The target is an NAD(P)-binding domain-containing protein from Hypocreales, or possibly one domain of it: MHILLIGATGVNGQLILKSALANSHTVTALVRNPSSSSLPQDANLTTVSGSPTSQSDLEAALRSPRPPNAIIFALGHRRSGSSPFSSPEPDCPPDLFEASIQALISAIKTFNFTNPPKLVINSSQGVGPSWKSMAFPVRFIFSHSPAMRIGLADHARMDTIVRDSGLPFVLARPTGLVSGPAREVRVWPEDGKGAPWIATITRDSLAAWLVDAAEKDDWNGMAPVITN

The starting binder is a 119-residue nanobody: QVQLQESGGGLVQAGGSLRLSCAASGTILNIDLIGWYRQAPGKQREWVAGILSNGVTEYADFVKGRFTISRDNAKNTVFLQMNSLKPEDTAVYYCNRASMSDRFKLEPWGKGTQVTVSS

Co-folded model of the target and the binder:
């Protein structure tokens, strides 16, 4: 299928791109600076220069080289340091996801698809009813880290906007991301009930799962918590 | 790499007090979160209390008002003062450090310290 990837240059975005190409998909990657990006050269990869908050740049990405069947949204909030108590990066706006998803939905409506693409969103455990599925020490850090609170609130606003869009969607709620090979992914209810107390998923597993969610209809209209 | 060691457990009568110690092999100034956890026989390990690097503390509801977490940076030690102990407080108590750089991670668990509260 043809996939529009937003956030391709991030850690998760690069793994999603690799997984999509390995599964013989074609990909449009929206990147700010294509000439300086570390993305691979591939006949199945088209790069489009633009900002994810620009409706006109998103419209251009929807056209080039052809309209997508699915859109994988994998932007991340950045901090100035590795501590959970580090400030947000100055150039990372607190409404990044909200602004980007609004611009994307507006671009999709302007494009006027015969068959609108599915939105596959890299969301987070902790959004909506999944808050209580996080172990208490995780919630303690989230509650007292301004950067993490900003990120979670932005995820929550995006969640509402996606649900209200009328577009087909999957809102993936990965648990703690770690390095490691792709492994079996376990899927839990929207509230995370039954998931392990401190659960993790490898970034490679998440990437493969998001591509699979784009291909298949198993998760349409759902927001599952996912773990290894 | 800073290692943590629990001590101060024992047998105590209901209504009594104990002070647990979490001694570090180095400075605790840069550790994002040091927490106390407990595990009773046949139950899952559960959060008790925590102290952040900025001094903020939080407690599980079942111990709030009875337990106090504190840190002594000069001694590289975190304490759990346990007052008004109840038989249901009987468990092995663990301290652990956590980080949240890319994601939440707890270090491997230590041996813990046994607290037994008799009625």
């Amino acid at each position: 299928m043809h996939i529009l990837l937003i956030g391709a240059t991030g850690v998760n975005g690069q793994l999603i791109l690799k997984s999509a190409l390995a599964n013989s998909h074609t990909v449009t990657a929206l990147v700010r600076n294509p000439s300086s990006s570390s993305l691979p050269q591939d006949a199945n990869l088209t790069t489009v220069s633009g900002s994810p908050t620009s409706q006109s740049d998103l419209e251009a990405a929807l056209r080039s080289p052809r309209p997508p069947n699915a859109i994988i949204f994998a932007l991340g909030h950045r901090r100035s340091g590795s501590s959970p108590f580090s400030s947000p990066e100055p150039d990372c706006p607190p409404d990044l996801f909200e602004a980007s998803i609004q611009a994307l939905i507006s671009a999709i409506k302007t494009f006027n698809f015969t068959n609108p693409p599915k939105l596959v969103i890299n969301s987070s455990q902790g959004v909506g009813p999944s808050w209580k599925s996080m172990a208490f020490p995780v919630r303690f850090i989230f509650s007292h880290s301004p950067a993490m609170r900003i990120g979670l609130a932005d995820h929550a606003r995006m969640d509402t906007i996606v649900r209200d869009s009328g577009l087909p969607f999957v809102l993936a709620r990965p648990t703690g991301l770690v390095s490691g090979p792709a492994r079996e992914v376990r899927v839990w209810p929207e509230d995370g009930k039954g998931a392990p107390w401190i659960a993790t998923i490898t970034r490679d597993s998440l990437a493969a799962w998001l591509v699979d969610a784009a291909e298949k209809d198993d998760w349409n209209g759902m927001a599952p918590v996912i773990t290894n | 790499q800073v290692q943590l060691q629990e001590s101060g457990g024992g047998l105590v009568q209901a209504g009594g007090s104990l002070r647990l110690s979490c001694a570090a092999s180095g400075t605790i100034l840069n550790i994002d979160l040091i927490g106390w956890y407990r595990q009773a026989p046949g139950k899952q390990r559960e959060w008790v209390a925590g102290i952040l690097s900025n001094g903020v503390t939080e407690y599980a509801d079942f111990v709030k008002g009875r337990f106090t977490i504190s840190r002594d940076n000069a001694k590289n030690t975190v304490f759990l003062q346990m007052n008004s102990l109840k038989p249901e407080d009987t468990a092995v108590y663990y301290c652990n450090r956590a980080s949240m750089s890319d994601r939440f991670k707890l270090e491997p668990w230590g041996k813990g310290t046994q607290v037994t509260v008799s009625s």

The site centres on a largely hydrophobic helical patch of the target: F136, P137, V138, F140, I141, F142, H144 and M148. Around it lie loop residues S82 to F85, W197 and I198, a strand from G176 to V178, and the charged R203. Numbering runs sequentially along each chain, without an antibody scheme.

All structures and outcomes here come from computation, and none from experiment. Each step makes one or more substitutions in the incumbent, the best nanobody so far, and is judged against it.

Step 1. In CDR3, S101 has a backbone hydrogen bond to the target's R79. What does S101R do?

Result: Predicted affinity is lower, and the variant cannot be placed with confidence. A long, positive side chain may be unwelcome so near the target's arginine.

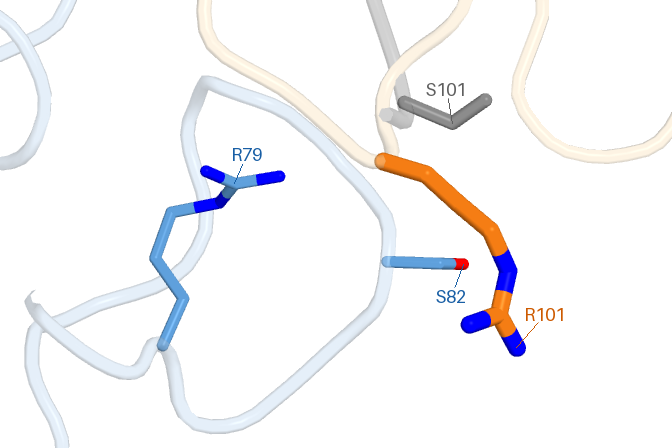
S101R is shown with the old side chain in gray, the new one in orange, and target residues R79 and S82 in blue. In every panel, a dashed line is a polar contact in that particular model; the discussion ignores those that don't recur across predictions.

Step 2. V56 in CDR2 rests against target F140 and H144, and L106 in CDR3 against target I198. How does V56G+L106M fare?

Result: It comes out behind in the prediction, with no reliable pose. Glycine gives up a hydrophobic side chain and methionine is more flexible than leucine, so either could be responsible.

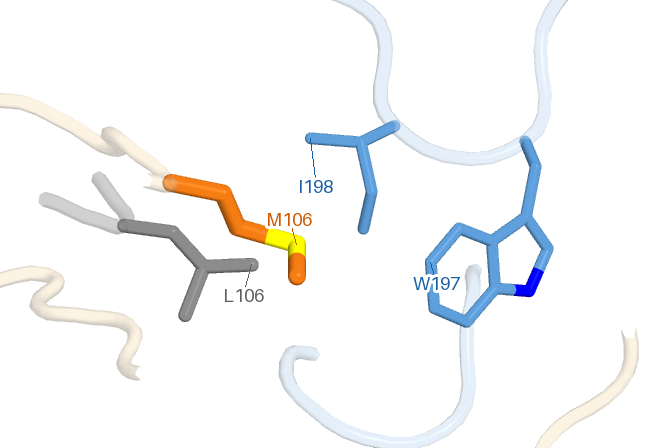
L106M is shown beside target W197 and I198.

Step 3. L52 in CDR2 contacts target F85, F140 and H144, while R103 in CDR3 lies along target G176 to V178. What follows from L52D+R103I?

Result: The predicted effect is strongly negative, and the binding geometry is uncertain. Burying a carboxylate among aromatic rings is a plausible cost, though the two substitutions are not separated.

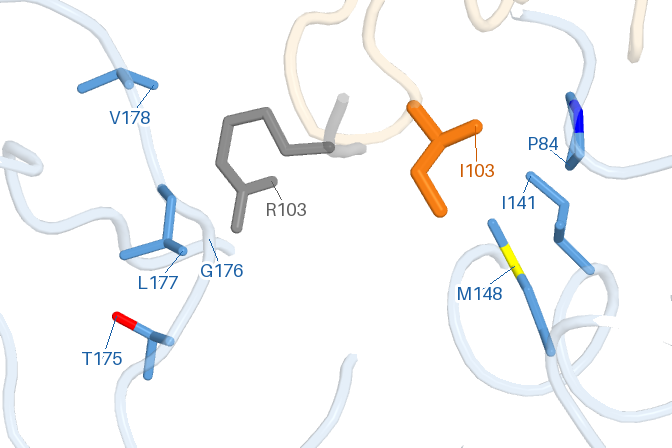
R103I is overlaid on the incumbent's pose, with target residues including G176, L177 and V178.

Step 4. D32 in CDR1 hydrogen-bonds to target S83 and touches P84 and F85. Does D32K help or hurt?

Result: It is predicted to diminish binding, and no dependable complex emerges. Lysine is longer and oppositely charged, so it probably cannot meet this loop as aspartate does.

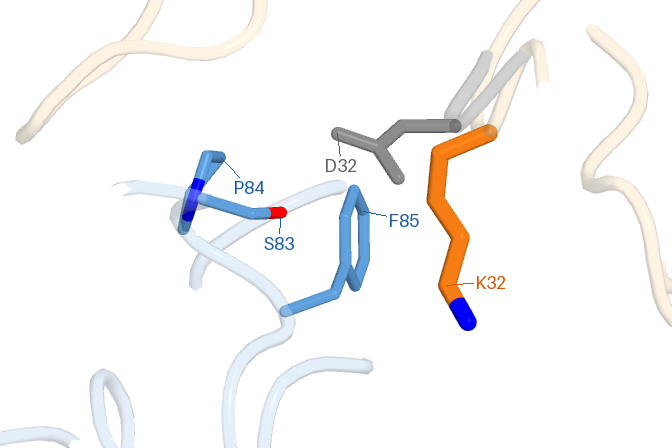
D32K appears with target S83, P84 and F85.

Step 5. M100 in CDR3 nestles among target P84, I141, F142 and M148, with a backbone hydrogen bond to R79. What happens with M100P?

Result: The predicted effect is negative, and the new contacts are unresolved. Proline likely lacks the reach for this hydrophobic pocket, and it also constrains the backbone.

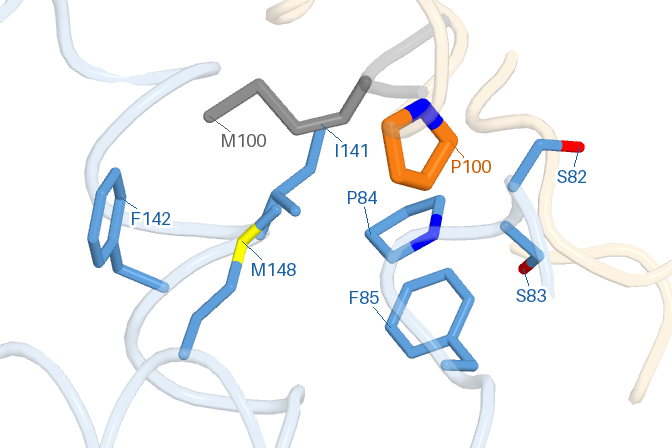
M100P is overlaid on the incumbent's pose, with target residues including P84, I141, F142 and M148.

Step 6. T57 in CDR2 only grazes target F140. How does T57Y compare?

Result: Predicted affinity is lower. With no trustworthy pose and so little original contact, the cause is unclear.

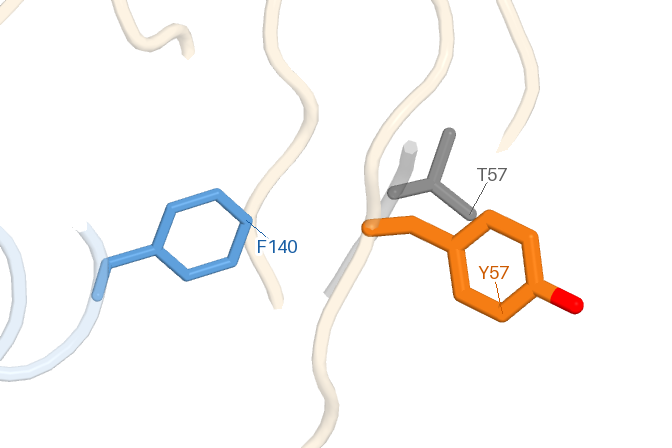
T57Y is drawn near target F140.

Step 7. In CDR3, S101 has its backbone bond to target R79, and F104 sits against target P137, V138, I141 and I198. What does S101E+F104T bring?

Result: The pair is predicted to diminish binding and leaves the nanobody's placement in doubt. Threonine probably covers less of this hydrophobic surface than a phenyl ring, although S101E may also contribute.

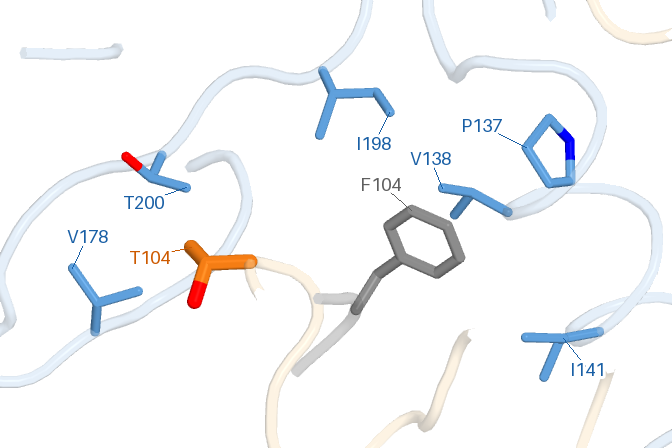
F104T is overlaid on the incumbent's pose, with target residues including P137, V138, I141 and I198.

Step 8. T57V swaps a hydroxyl for a methyl group where CDR2 brushes target F140. What is the effect?

Result: The variant comes out behind in the prediction, without a settled pose. The hydroxyl may help the local structure, but the contacts offer no explanation.

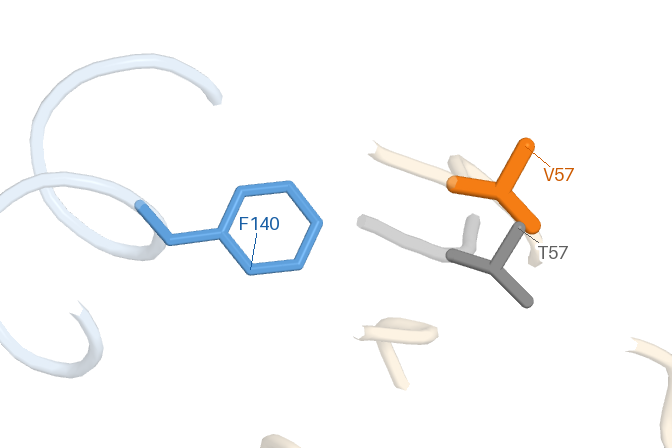
T57V is shown with target F140.

Step 9. G50 in CDR2 makes only marginal contact with target F140. How does G50K fare?

Result: Predicted affinity is far lower, and no convincing arrangement is found. The binder's nearby W47 and L52 both meet F140, so lysine may crowd the space that ring needs and bring a charge into it.

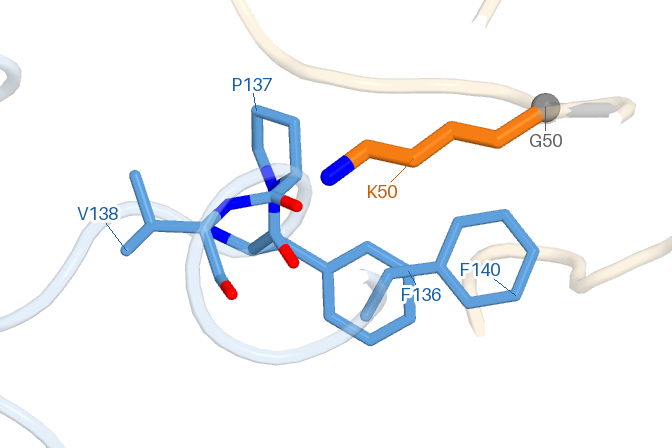
G50K is overlaid on the incumbent's pose beside target F136, P137, V138 and F140.

Step 10. E58 in CDR2 touches target F136 and F140 and hydrogen-bonds to H144, while the binder's M100 occupies its hydrophobic pocket. What does E58N+M100F do?

Result: Predicted affinity is essentially unchanged, so the incumbent stays. N58 keeps both aromatic contacts but loses the bond to H144. F100 still meets target P84, I141, F142 and M148, without the backbone bond to R79. The substitutions could each be neutral, or they could cancel.

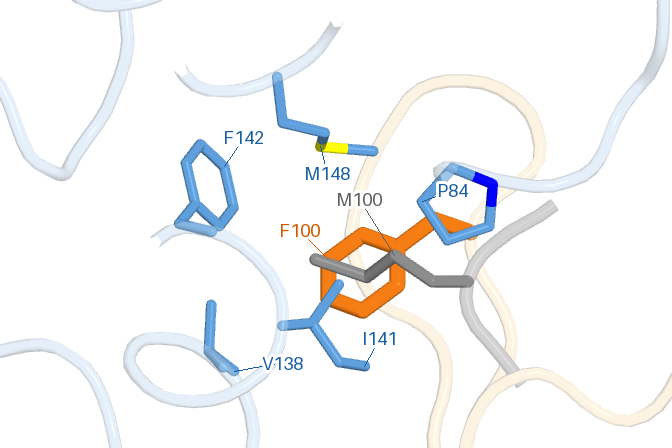
M100F is shown among target P84, V138, I141, F142 and M148.

Step 11. The incumbent still has E58 against target F136, F140 and H144. What about E58N alone?

Result: It is predicted to boost binding and becomes the incumbent. N58 touches F136 and F140 with no hydrogen bond to H144. A short, neutral amide may suit these rings better than a carboxylate. The comparison also suggests that M100F offsets this gain in step 10.

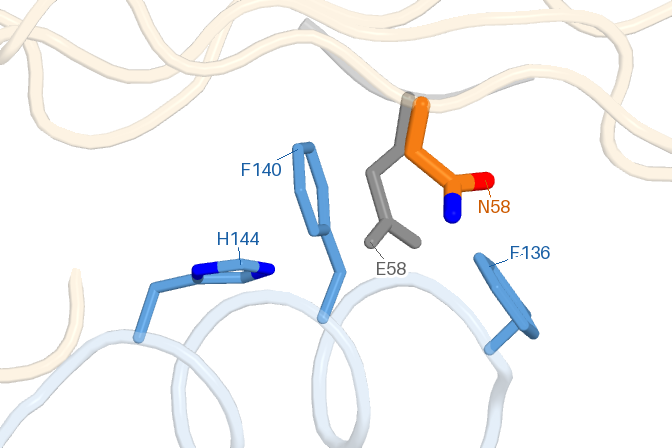
E58N appears with target F136, F140 and H144.

Step 12. In CDR2, L52 lies among target F85, F140 and H144, and S53 just reaches F85. How does L52F+S53A compare?

Result: It comes out far behind in the prediction, and its contacts cannot be assigned. Phenylalanine may be too bulky for leucine's space, though losing the serine hydroxyl could matter too.

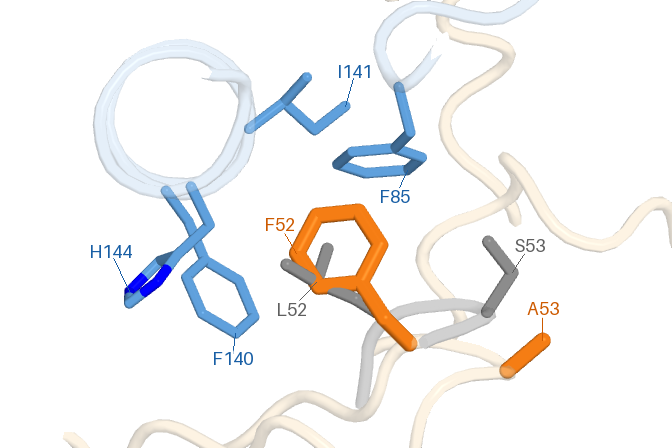
L52F+S53A is overlaid on the incumbent's pose with target F85, F140, I141 and H144.

Step 13. The binder's T57 skims target F140, and its R103 now leans on target L177 and V178. What follows from T57I+R103G?

Result: The predicted effect is positive, and both substitutions are carried forward. I57 still hardly reaches F140, while G103 forms a backbone-to-backbone hydrogen bond with L177. The binder's S101 loses its bond to target R79 and its contact with S82. Glycine may let CDR3 settle against the strand, but neither substitution is tested alone.

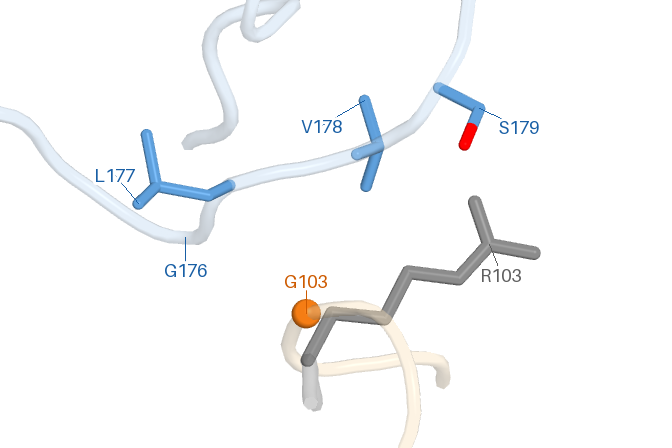
R103G is shown along target G176, L177, V178 and S179.

Step 14. L33 in CDR1 contacts target P137, F140 and I141, and G50 in CDR2 lies at the edge of F140. What happens with L33F+G50P?

Result: Predicted affinity is much lower, and the pose is unreliable. Both add bulk near F140 and may crowd it, and proline could also distort the nanobody's backbone.

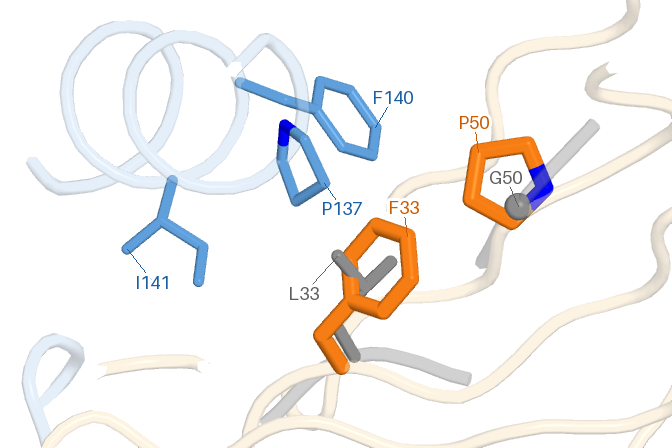
L33F+G50P is drawn with target P137, F140 and I141.

Step 15. I34 in CDR1 has no consistent contact with the target. What does I34V do?

Result: The prediction is about level, and the incumbent is kept. V34 has no consistent contact either, which fits a conservative change outside the interface.

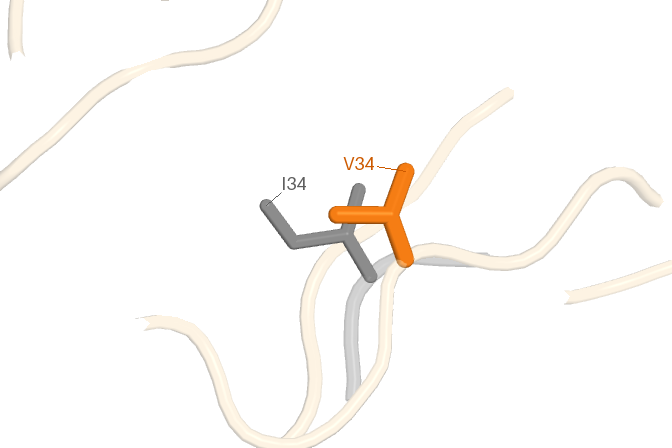
I34V is shown with no target residue close enough to draw.

Step 16. N58 in CDR2 sits against target F136 and F140. How does N58M fare?

Result: The predicted effect is negative. M58 touches the same rings, so the contacts do not explain the loss. Since asparagine beats both glutamate and methionine, a shorter side chain may fit better here.

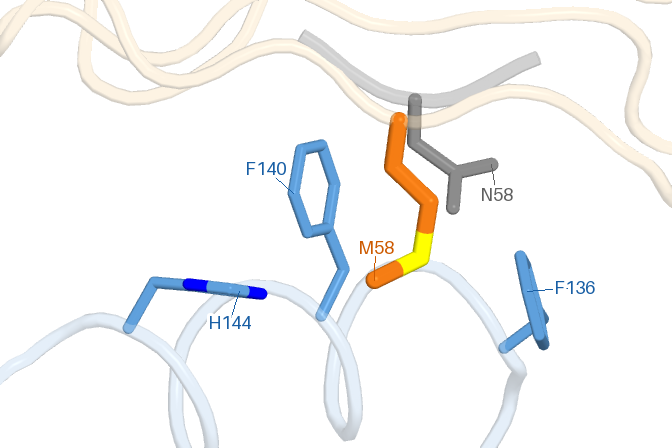
N58M appears beside target F136, F140 and H144.

Step 17. N54 in CDR2 touches target F85 and hydrogen-bonds to the backbone of H144. Does N54T help or hurt?

Result: It comes out ahead in the prediction and becomes the incumbent. T54 keeps the F85 contact but loses the hydrogen bond. Threonine's methyl group may suit the ring, though the contacts alone do not account for the gain.

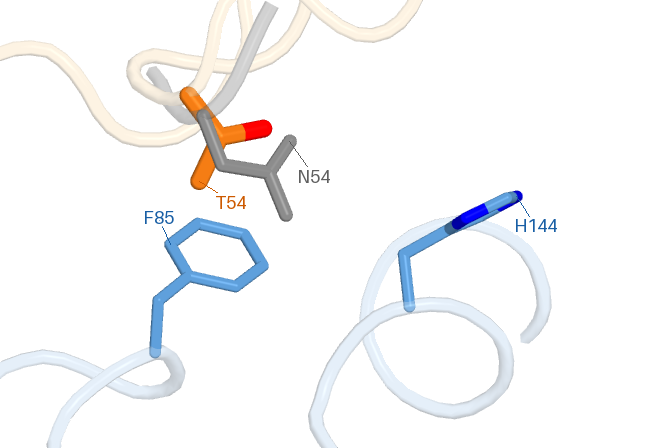
N54T is shown with target F85 and H144.

The best design overall carries N54T+T57I+E58N+R103G, has a confidently modelled interface, and comes out far ahead of the start in the prediction: QVQLQESGGGLVQAGGSLRLSCAASGTILNIDLIGWYRQAPGKQREWVAGILSTGVINYADFVKGRFTISRDNAKNTVFLQMNSLKPEDTAVYYCNRASMSDGFKLEPWGKGTQVTVSS

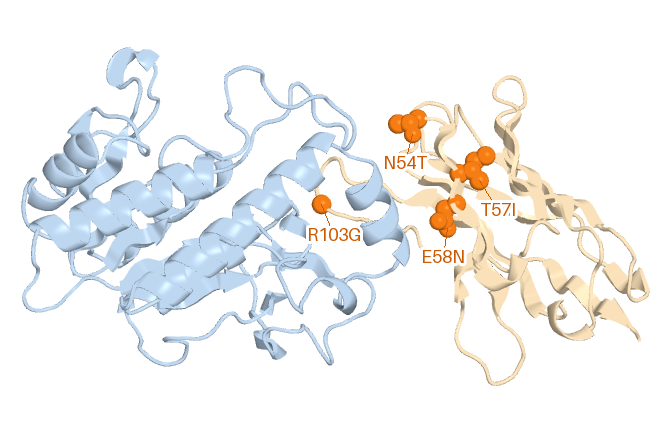
The final complex shows the target in pale blue and the binder in pale orange, with side chains that differ from the start as orange spheres.

What does this target want from a binder? The predictions favor closely fitted hydrophobic cover for its helical patch. The binder's L33, W47, L52 and V56 surround target F140, while its F104 spans target P137, V138, I141 and I198. At binder position 100, flexible methionine is preferred to proline and apparently to phenylalanine. The binder's Y37 adds contact with target P137, and its L106 and W109 with target W197.

At the rim, the predictions favor compact, neutral polar side chains, threonine at binder position 54 and asparagine at 58, even at the price of hydrogen bonds. In CDR3, D102 forms a salt bridge with target R203 and hydrogen-bonds to S179. The binder's G103, favored together with I57, pairs with the backbone of target L177.

The predictions disfavor new positive charges at binder positions 32, 50 and 101, and tyrosine or valine at 57. On the weaker evidence of paired substitutions, they also discourage extra bulk at 33 or 52, charge at 52, proline at 50, and smaller side chains at 56 or 104.